# Fitting a nanobody to a bacterial E2 family protein

The target is E2 family protein E, from bacteria, and the sequence used here may be just one domain of it. The site lies at the start of its chain, where a helix leads through a short loop into a strand.

Target sequence: MSILERHFQDISKKHPNATLELQSGGTAVVSMPAVQLPKGWNRAEVGIKFVVPAGYPQAAPDCFWAEPALALEHGGTPQNTGQQATPGVPSEWLWFSWHPSTWKPNSDNLLTYLNVIRRRLGEAR

The binder is a nanobody, with recognition loops CDR1, CDR2 and CDR3 on a supporting framework. Its residues are numbered sequentially, without an antibody numbering scheme.

Starting design: DVQLQESGGGLVQAGGSLRLSCAASGSISSFLMVGWWRQAPGKEREFVARIFSNGDTQLADSVKGRFTISIDSAENTLALQMNRLKPEDTAVYYCFAQRRRSYWGQGTQVTVSS

Here is the predicted structure of the unmutated complex.
Amino acid sequence: MSILERHFQDISKKHPNATLELQSGGTAVVSMPAVQLPKGWNRAEVGIKFVVPAGYPQAAPDCFWAEPALALEHGGTPQNTGQQATPGVPSEWLWFSWHPSTWKPNSDNLLTYLNVIRRRLGEAR
Amino acid sequence: DVQLQESGGGLVQAGGSLRLSCAASGSISSFLMVGWWRQAPGKEREFVARIFSNGDTQLADSVKGRFTISIDSAENTLALQMNRLKPEDTAVYYCFAQRRRSYWGQGTQVTVSS
């Protein structure tokens, strides 16, 4: 069992609907179909995807994508967003330019990175 | 690619039992994990039970004590033994396997009448 597979097993225990898709170039895509959102967004929950780099865990995951319908509650575009084509993520998905402030390869994992994403989504801006 | 085929679904009275099976075209012991999800009409698909390649098992709280998941290595099948069934267990049950990719079966209907 690879480090990525063990880390995916751990996140799956907390988030049973998470899925993993290995890519031919050595990256992987993690999908979370229903991340809860606070007030200020146009929906109560959203599907997200993020890419695990081939050098994981020495290289951190970076950025994430959300379902294309995600917007602020009055229809505005969230900050830190754009379009970024990436293998394994549908081209219409909303890209978030968002990054971990620190990454410790020996202790951080997929749950650590999911929490980075959830902190961004916790602020409807 | 991996083919998954469920069987064993059907109509059963509340309190009854059913055993679901999932046949895989590849060696079932080679997957990172295998398991069962279900989807009731108008609801999102939800986790039921799974086995990881290291032998760890997990069951949803709603089925603990009633459902048992197992692998028959000789038959290369995943099984779900469902006891003390409730009307709330009515759903399409899907076999799931994770290797390089995620694979789903077509599903088998379980209907529990009151």
């Amino acid at each position: 069992m690879s480090i990525l597979e063990r880390h995916f097993q751990d996140i799956s225990k907390k988030h049973p609907n998470a899925t993993l898709e290995l890519q031919s170039g050595g990256t992987a895509v993690v999908s979370m179909p229903a991340v809860q959102l606070p007030k200020g967004w146009n929906r109560a929950e959203v599907g997200i995807k993020f890419v695990v780099p081939a050098g994981y865990p020495q290289a951190a995951p970076d950025c994430f994508w959300a379902e294309p319908a995600l917007a602020l509650e009055h229809g505005g575009t969230p900050q830190n967003t754009g379009q970024q084509a990436t293998p394994g993520v549908p081209s219409e998905w909303l890209w978030f330019s968002w990054h971990p402030s620190t990454w410790k390869p020996n202790s951080d994992n997929l749950l650590t990175y999911l929490n980075v994403i959830r902190r961004r989504l916790g602020e409807a801006r | 690619d991996v083919q998954l085929q469920e069987s064993g679904g059907g109509l059963v009275q509340a309190g009854g039992s059913l055993r679901l099976s999932c046949a895989a075209s590849g060696s079932i012991s080679s997957f990172l994990m295998v398991g069962w999800w279900r989807q009731a009409p108008g609801k999102e698909r939800e986790f039921v039970a799974r086995i990881f390649s290291n032998g760890d098992t997990q069951l949803a709280d709603s089925v603990k004590g009633r459902f048992t998941i197992s692998i028959d290595s000789a038959e290369n099948t995943l099984a779900l033994q469902m006891n003390r069934l409730k009307p709330e267990d009515t759903a399409v049950y899907y076999c799931f396997a994770q290797r390089r990719r995620s694979y789903w079966g077509q599903g088998t209907q379980v209907t529990v009448s009151s």

All structures and binding effects here are computed rather than measured, and they may be mistaken. Each round makes one or more replacements in the incumbent, the best binder so far.

## Along the helix and its neighbouring strand

The first round makes Leu32→Val in CDR1, where leucine rests against Glu5 and Phe8 of the target's helix. Will this let the binder engage the target more strongly? No, it is predicted to bind far less strongly, and the model cannot place it reliably. Valine is shorter and branches nearer the backbone, so it may fail to reach the helix.

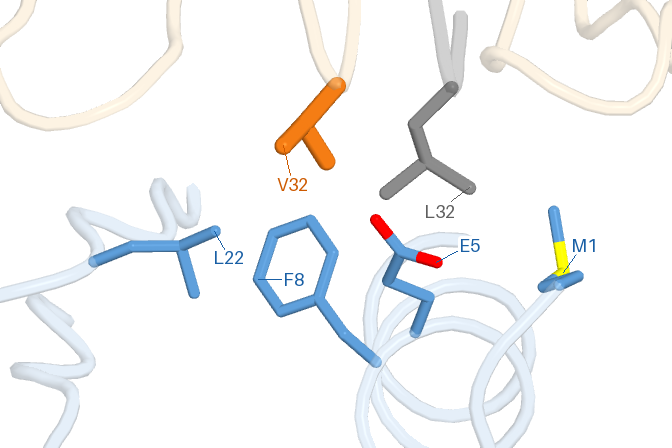
Leu32→Val beside target Met1, Glu5, Phe8 and Leu22, with the old side chain gray, the new one orange and the target's residues blue. Here and below, any dashes link polar atoms that lie close in one sampled model; only those that persist from model to model count as bonds in the text.

Next come Arg50→Gln and Asp56→Arg in CDR2. Arg50 lies against target Ser12 and Pro16 and hydrogen-bonds to their backbone, while Asp56 has a hydrogen bond to target Gln9 and a salt bridge to target Lys13. Might this variant be expected to bind more poorly? Yes, much poorer binding is expected, with no dependable arrangement on the target. Glutamine has less reach than arginine, and a positive charge at 56 could repel the lysine, but their effects cannot be separated.

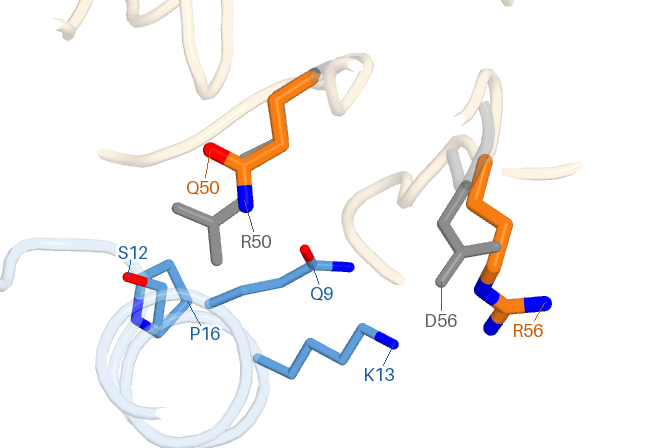
Arg50→Gln and Asp56→Arg, laid onto the earlier design's pose, near target Gln9, Ser12, Lys13 and Pro16.

Asp56→Ile now accompanies Ser102→Asn. The aspartate is the partner of target Gln9 and Lys13, and Ser102 in CDR3 uses its backbone to hydrogen-bond with Glu21 on the target's strand. Does the variant retain, exceed or fall short of the incumbent's binding? It is predicted to fall far short, and its position is uncertain. Isoleucine cannot make aspartate's polar bonds and asparagine needs more room than serine, so either could contribute.

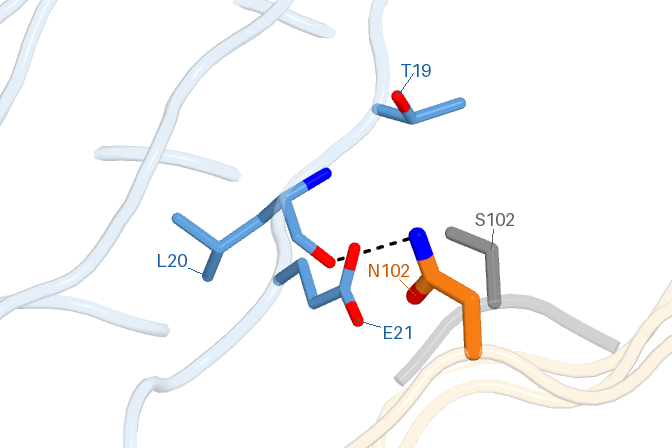
Ser102→Asn beside target Thr19, Leu20 and Glu21.

Another round combines Phe52→Glu with Ser102→Asp. The CDR2 phenylalanine covers target Gln9 and Ser12, and the serine adjoins target Glu21. What is the net effect on binding? A large loss is predicted, and no trustworthy complex emerges. Giving up an aromatic surface on the helix and putting an acid beside a glutamate are both plausible costs.

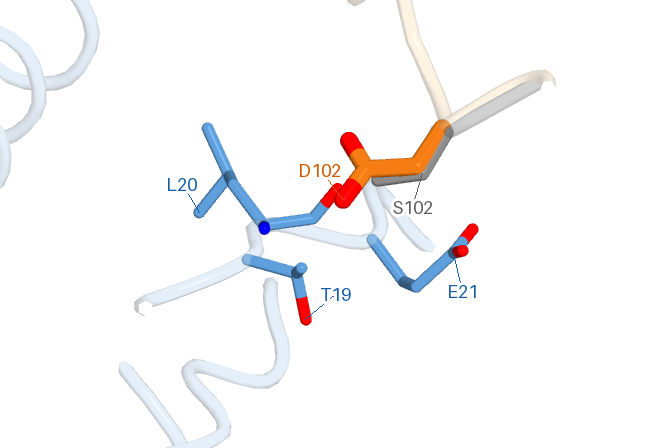
Ser102→Asp, laid onto the earlier design's pose, near target Thr19, Leu20 and Glu21.

Leu32→Pro returns to the leucine that touches target Glu5 and Phe8. How does this variant stack up against the incumbent? It is behind in predicted binding, with its placement unresolved. Proline lacks leucine's reach and also constrains the backbone, which may reshape CDR1.

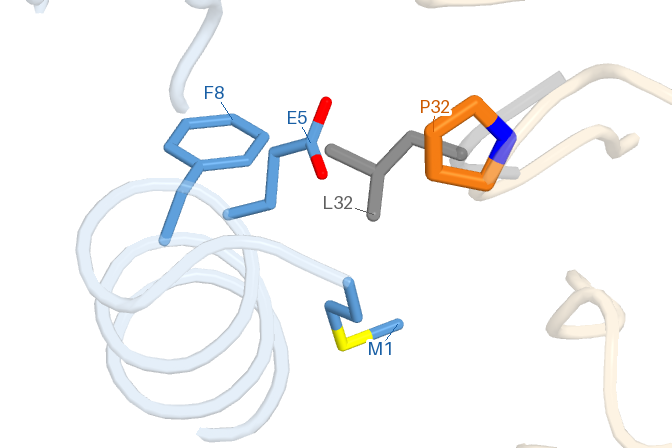
Leu32→Pro, laid onto the earlier design's pose, near target Met1, Glu5 and Phe8.

Ser102→Asn now appears alone, at the residue whose backbone bonds to target Glu21. Will it strengthen the binder's hold? No, the modelled hold is weaker, and the binder finds no clear position. Asparagine could in principle keep a backbone bond, so its larger side chain may be the problem. The loss was greater alongside Asp56→Ile, suggesting that isoleucine carried a cost of its own.

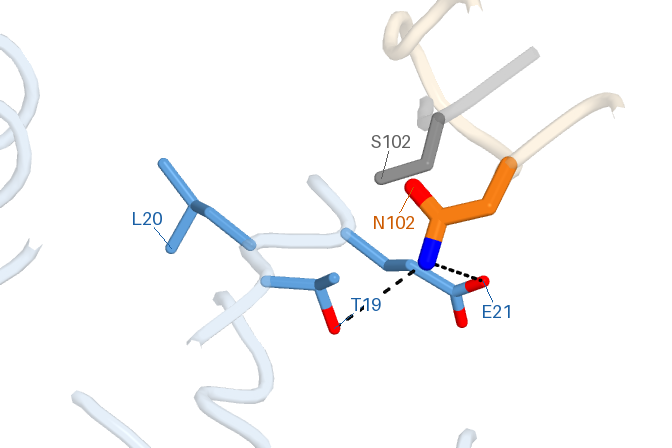
Ser102→Asn on its own, with target Thr19, Leu20 and Glu21.

Ser53→Asn changes a CDR2 residue that only grazes target Met1. Might this variant bind more poorly? Yes, poorer binding is expected, and the model is unsure where it sits. So faint a contact does not explain the loss, though a small residue may suit the loop's shape.

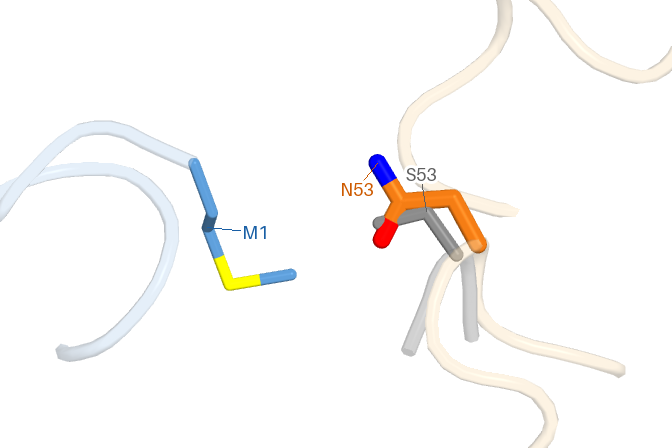
Ser53→Asn near target Met1.

Leu32→Tyr puts an aromatic ring where leucine meets target Glu5 and Phe8. Does it match, exceed or fall short of the incumbent? Its predicted binding falls short, without a reliable fit. Since valine, proline and tyrosine all do worse, this spot seems to select for leucine's particular size and shape.

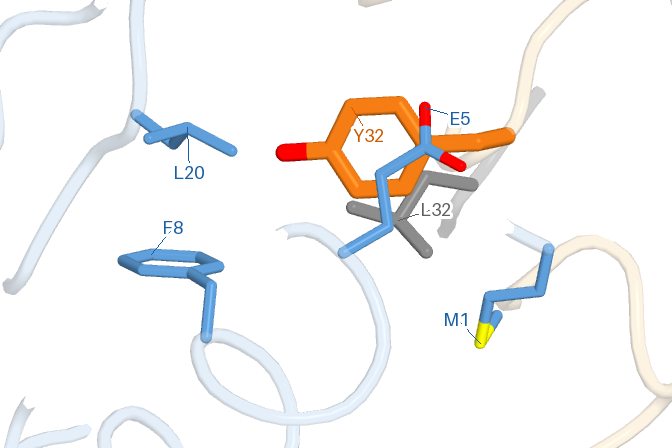
Leu32→Tyr among target Met1, Glu5, Phe8 and Leu20.

Arg50→Glu and Asp56→Arg reverse both charges in this part of CDR2. The arginine bonds to the backbone of target Ser12 and Pro16, and the aspartate to target Gln9 and Lys13. What is the net effect? The prediction is a large loss in binding, with no settled complex. Glutamate cannot donate hydrogen bonds to backbone carbonyls, and arginine would face a like charge. Both variants altered at 50 also carry Arg56, so neither position can be singled out.

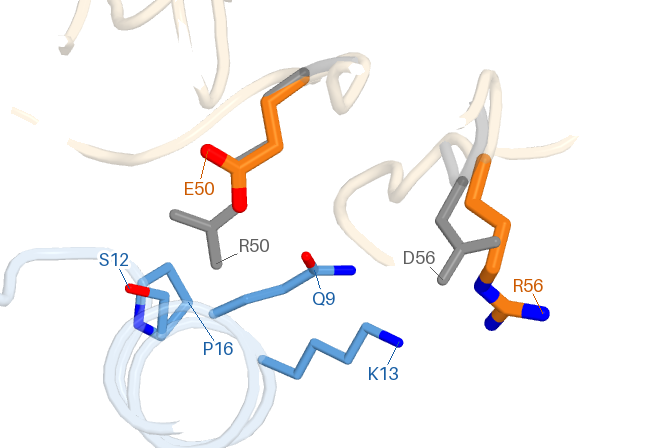
Arg50→Glu and Asp56→Arg, laid onto the earlier design's pose, beside target Gln9, Ser12, Lys13 and Pro16.

## Where CDR3 meets Glu5 and Leu22 of the target

Phe31→Met and Arg100→Leu arrive together. Phe31 in CDR1 has no lasting contact with the target. Arg100 in CDR3 leans on target Leu22, shares a backbone-to-backbone hydrogen bond with it, and also bonds to the backbone of target Gln23. How does the variant compare with the incumbent? It comes out ahead in predicted binding and becomes the new incumbent.

Met31 likewise makes no steady contact. Leu100 gives up the Gln23 bond, keeps both interactions with Leu22 and also touches target Glu5. Elsewhere, binder Arg50 gains a hydrogen bond to target Ser12, binder Ser102 gains one to target Glu21, and binder Gln98 meets target Phe8. Binder Leu32 loses Phe8, and binder Asp56 loses its bonds to target Gln9 and Lys13. A compact nonpolar side chain plausibly suits Leu22, but neither replacement is tested alone, so they share the credit.

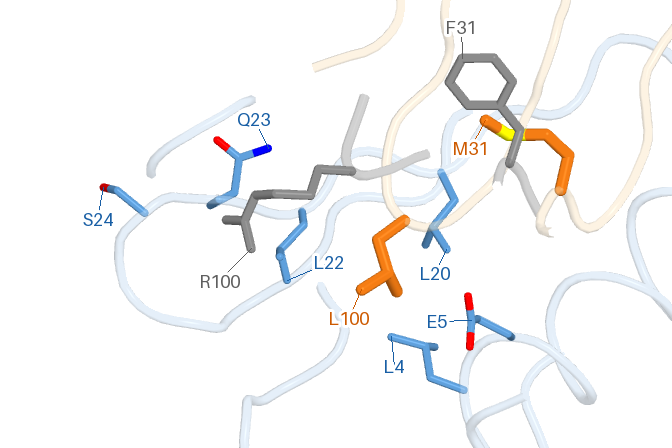
Phe31→Met and Arg100→Leu, with target Leu4, Glu5, Leu20, Leu22, Gln23 and Ser24.

Arg99→Lys alters the neighbouring CDR3 residue, which in this incumbent forms a salt bridge with target Glu5. Will the binder engage more strongly? Yes, far more strongly in the prediction, and Lys99 is carried forward. Lysine makes the same salt bridge, so the contacts do not explain the gain. Its smaller charged tip may simply fit more easily.

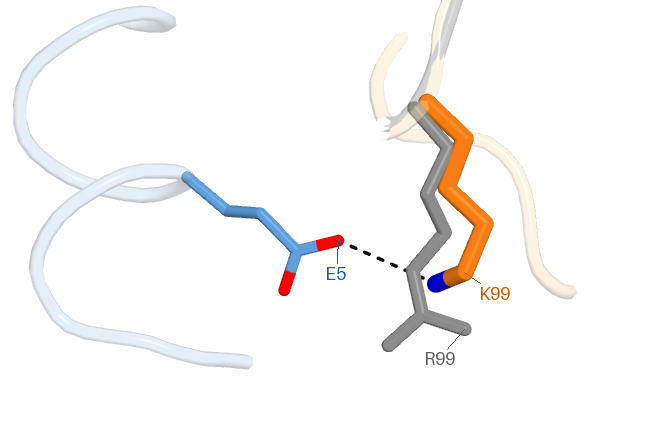
Arg99→Lys beside target Glu5.

## Around the target's Lys13 and Glu21

Gln58→Ala shortens a CDR2 side chain that hydrogen-bonds to the backbone of target Lys13. Should we expect poorer binding? Yes, much poorer binding is predicted, and the variant cannot be positioned with confidence. Alanine has neither the length nor the amide for that bond, which may help anchor the binder at the helix's end.

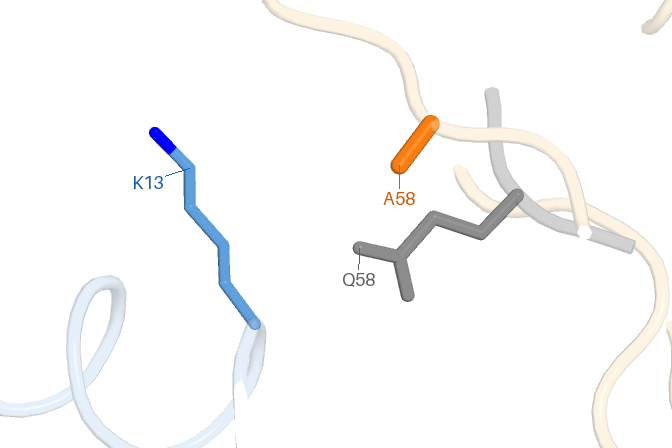
Gln58→Ala near target Lys13.

Ser102→Ala removes the hydroxyl from a serine that now bonds to target Glu21 through both backbone and side chain. Is the incumbent's binding retained, exceeded or diminished? It is greatly diminished in the model. Ala102 keeps the backbone bond and touches target Thr19, but the side-chain bond is gone. Being small is apparently not enough here, and the hydroxyl seems to matter.

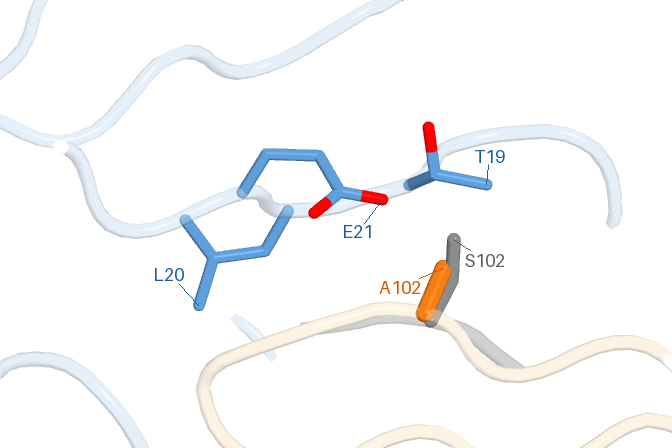
Ser102→Ala with target Thr19, Leu20 and Glu21.

Asn54→Asp changes a CDR2 residue that, in the incumbent, only brushes target Lys13. What is the net effect on binding? A gain is predicted, and this variant takes over as incumbent. Asp54 forms a salt bridge with the lysine. Binder Asp56 also settles against Lys13 and regains its own salt bridge, while binder Phe52 meets target Ser12. Aspartate adds charge with almost no change in shape, which probably suits a position so close to a positive side chain.

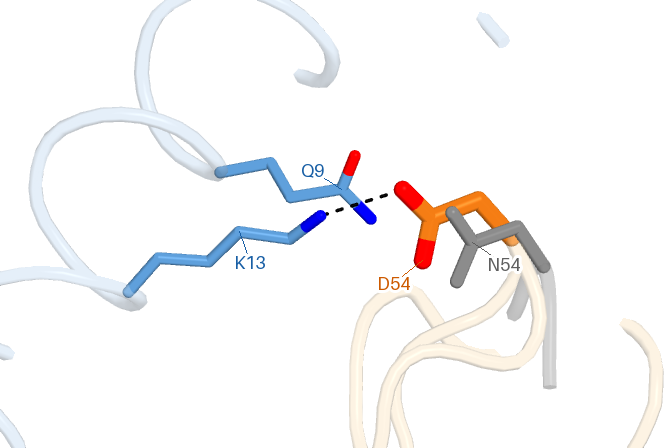
Asn54→Asp near target Gln9 and Lys13.

Ser102→Asp is tried by itself, where serine now touches target Thr19 as well as bonding to Glu21. How does it stack up? Its predicted binding is far behind the incumbent's, and its placement is doubtful. Aspartate here would face another acid, so repulsion probably adds to the cost of losing the hydroxyl.

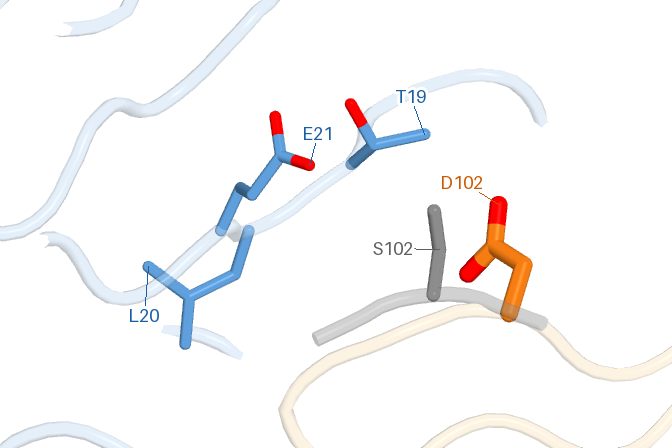
Ser102→Asp on its own, beside target Thr19, Leu20 and Glu21.

## CDR3 along the target's strand

Leu100→Phe enlarges the side chain that lies against target Glu5 and Leu22. Will this tighten the binder's grip? No, the computed grip is much weaker. Phe100 keeps those contacts and the backbone bond to Leu22, and it also reaches target Leu20. Binder Arg50 gains a bond to the backbone of target Pro16, while binder Ser102 loses touch with target Thr19. These contacts hardly explain so large a loss, although the rigid ring may nudge CDR3 out of position.

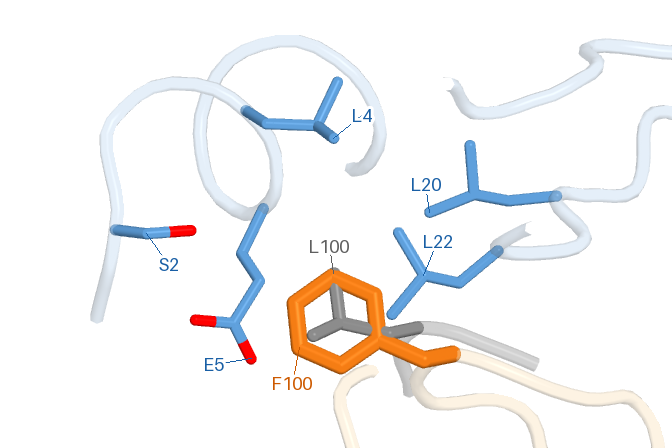
Leu100→Phe among target Ser2, Leu4, Glu5, Leu20 and Leu22.

Ser102→Arg puts a long, positive side chain where serine touches target Thr19 and hydrogen-bonds to Glu21. Might this variant bind more poorly? Yes, it is expected to bind far more poorly. Arg102 keeps the Thr19 contact and forms a salt bridge with Glu21, but the backbone bond disappears. Binder Leu100 picks up target Leu4, while the binder's Trp37, Phe47 and Arg50 lose, respectively, a bond to target Asn17, contact with Pro16 and a bond to Ser12. Making room for arginine probably shifts the whole binder.

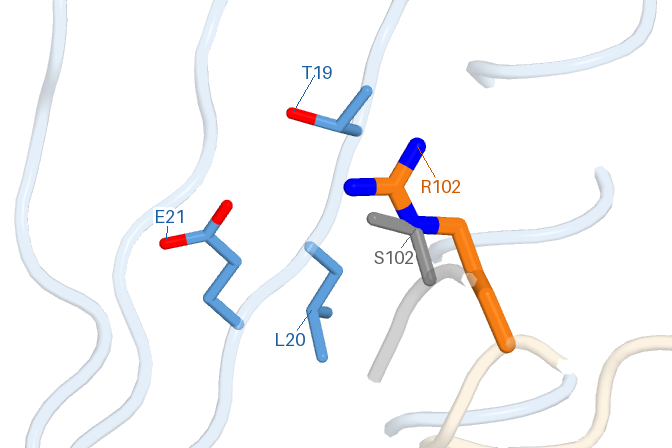
Ser102→Arg beside target Thr19, Leu20 and Glu21.

## What the target wants from a binder

The best design carries Phe31→Met, Asn54→Asp, Arg99→Lys and Arg100→Leu. It is predicted to bind far better than the start, and its interface is modelled with confidence.

Final design: DVQLQESGGGLVQAGGSLRLSCAASGSISSMLMVGWWRQAPGKEREFVARIFSDGDTQLADSVKGRFTISIDSAENTLALQMNRLKPEDTAVYYCFAQKLRSYWGQGTQVTVSS

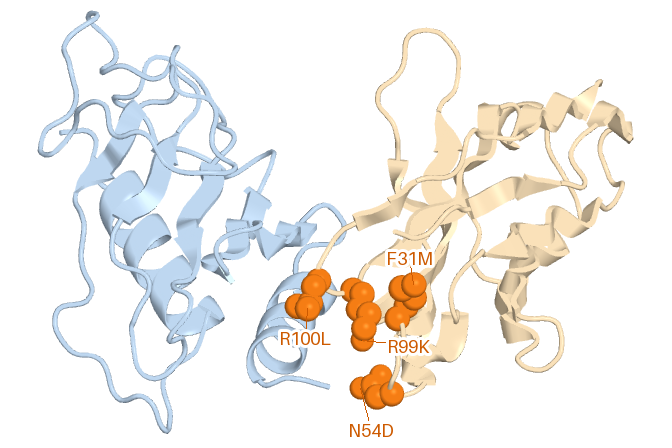
The whole final complex, with the target pale blue, the binder pale orange and the side chains that differ from the start as orange spheres.

Along the target's helix, the predictions favor complementary charges: binder Lys99 opposite Glu5, and binder Asp54 and Asp56 around Lys13. They also favor leucine at binder position 32, now against target Met1 and Glu5, serine at 53, now bonded to target Gln9, and glutamine at 58 to reach the backbone of target Lys13.

Binder Phe52 covers the helix and Arg50 bonds to its end, though both are changed only in paired replacements. The framework's Trp37 and Phe47 meet the target's Pro16–Asn17 loop, and binder Phe96 and Gln98 meet its Thr19 and Leu20, but none of these is varied.

Along the strand, the predictions favor leucine over phenylalanine at binder position 100, beside target Leu22, and a small hydroxyl-bearing serine at 102, beside target Glu21, with their backbone hydrogen bonds intact. They weigh against extra bulk on this edge, an acid facing Glu21, and trimming side chains that supply hydrogen bonds. A new contact, even a salt bridge, appears to help only when the rest of the interface can stay in place.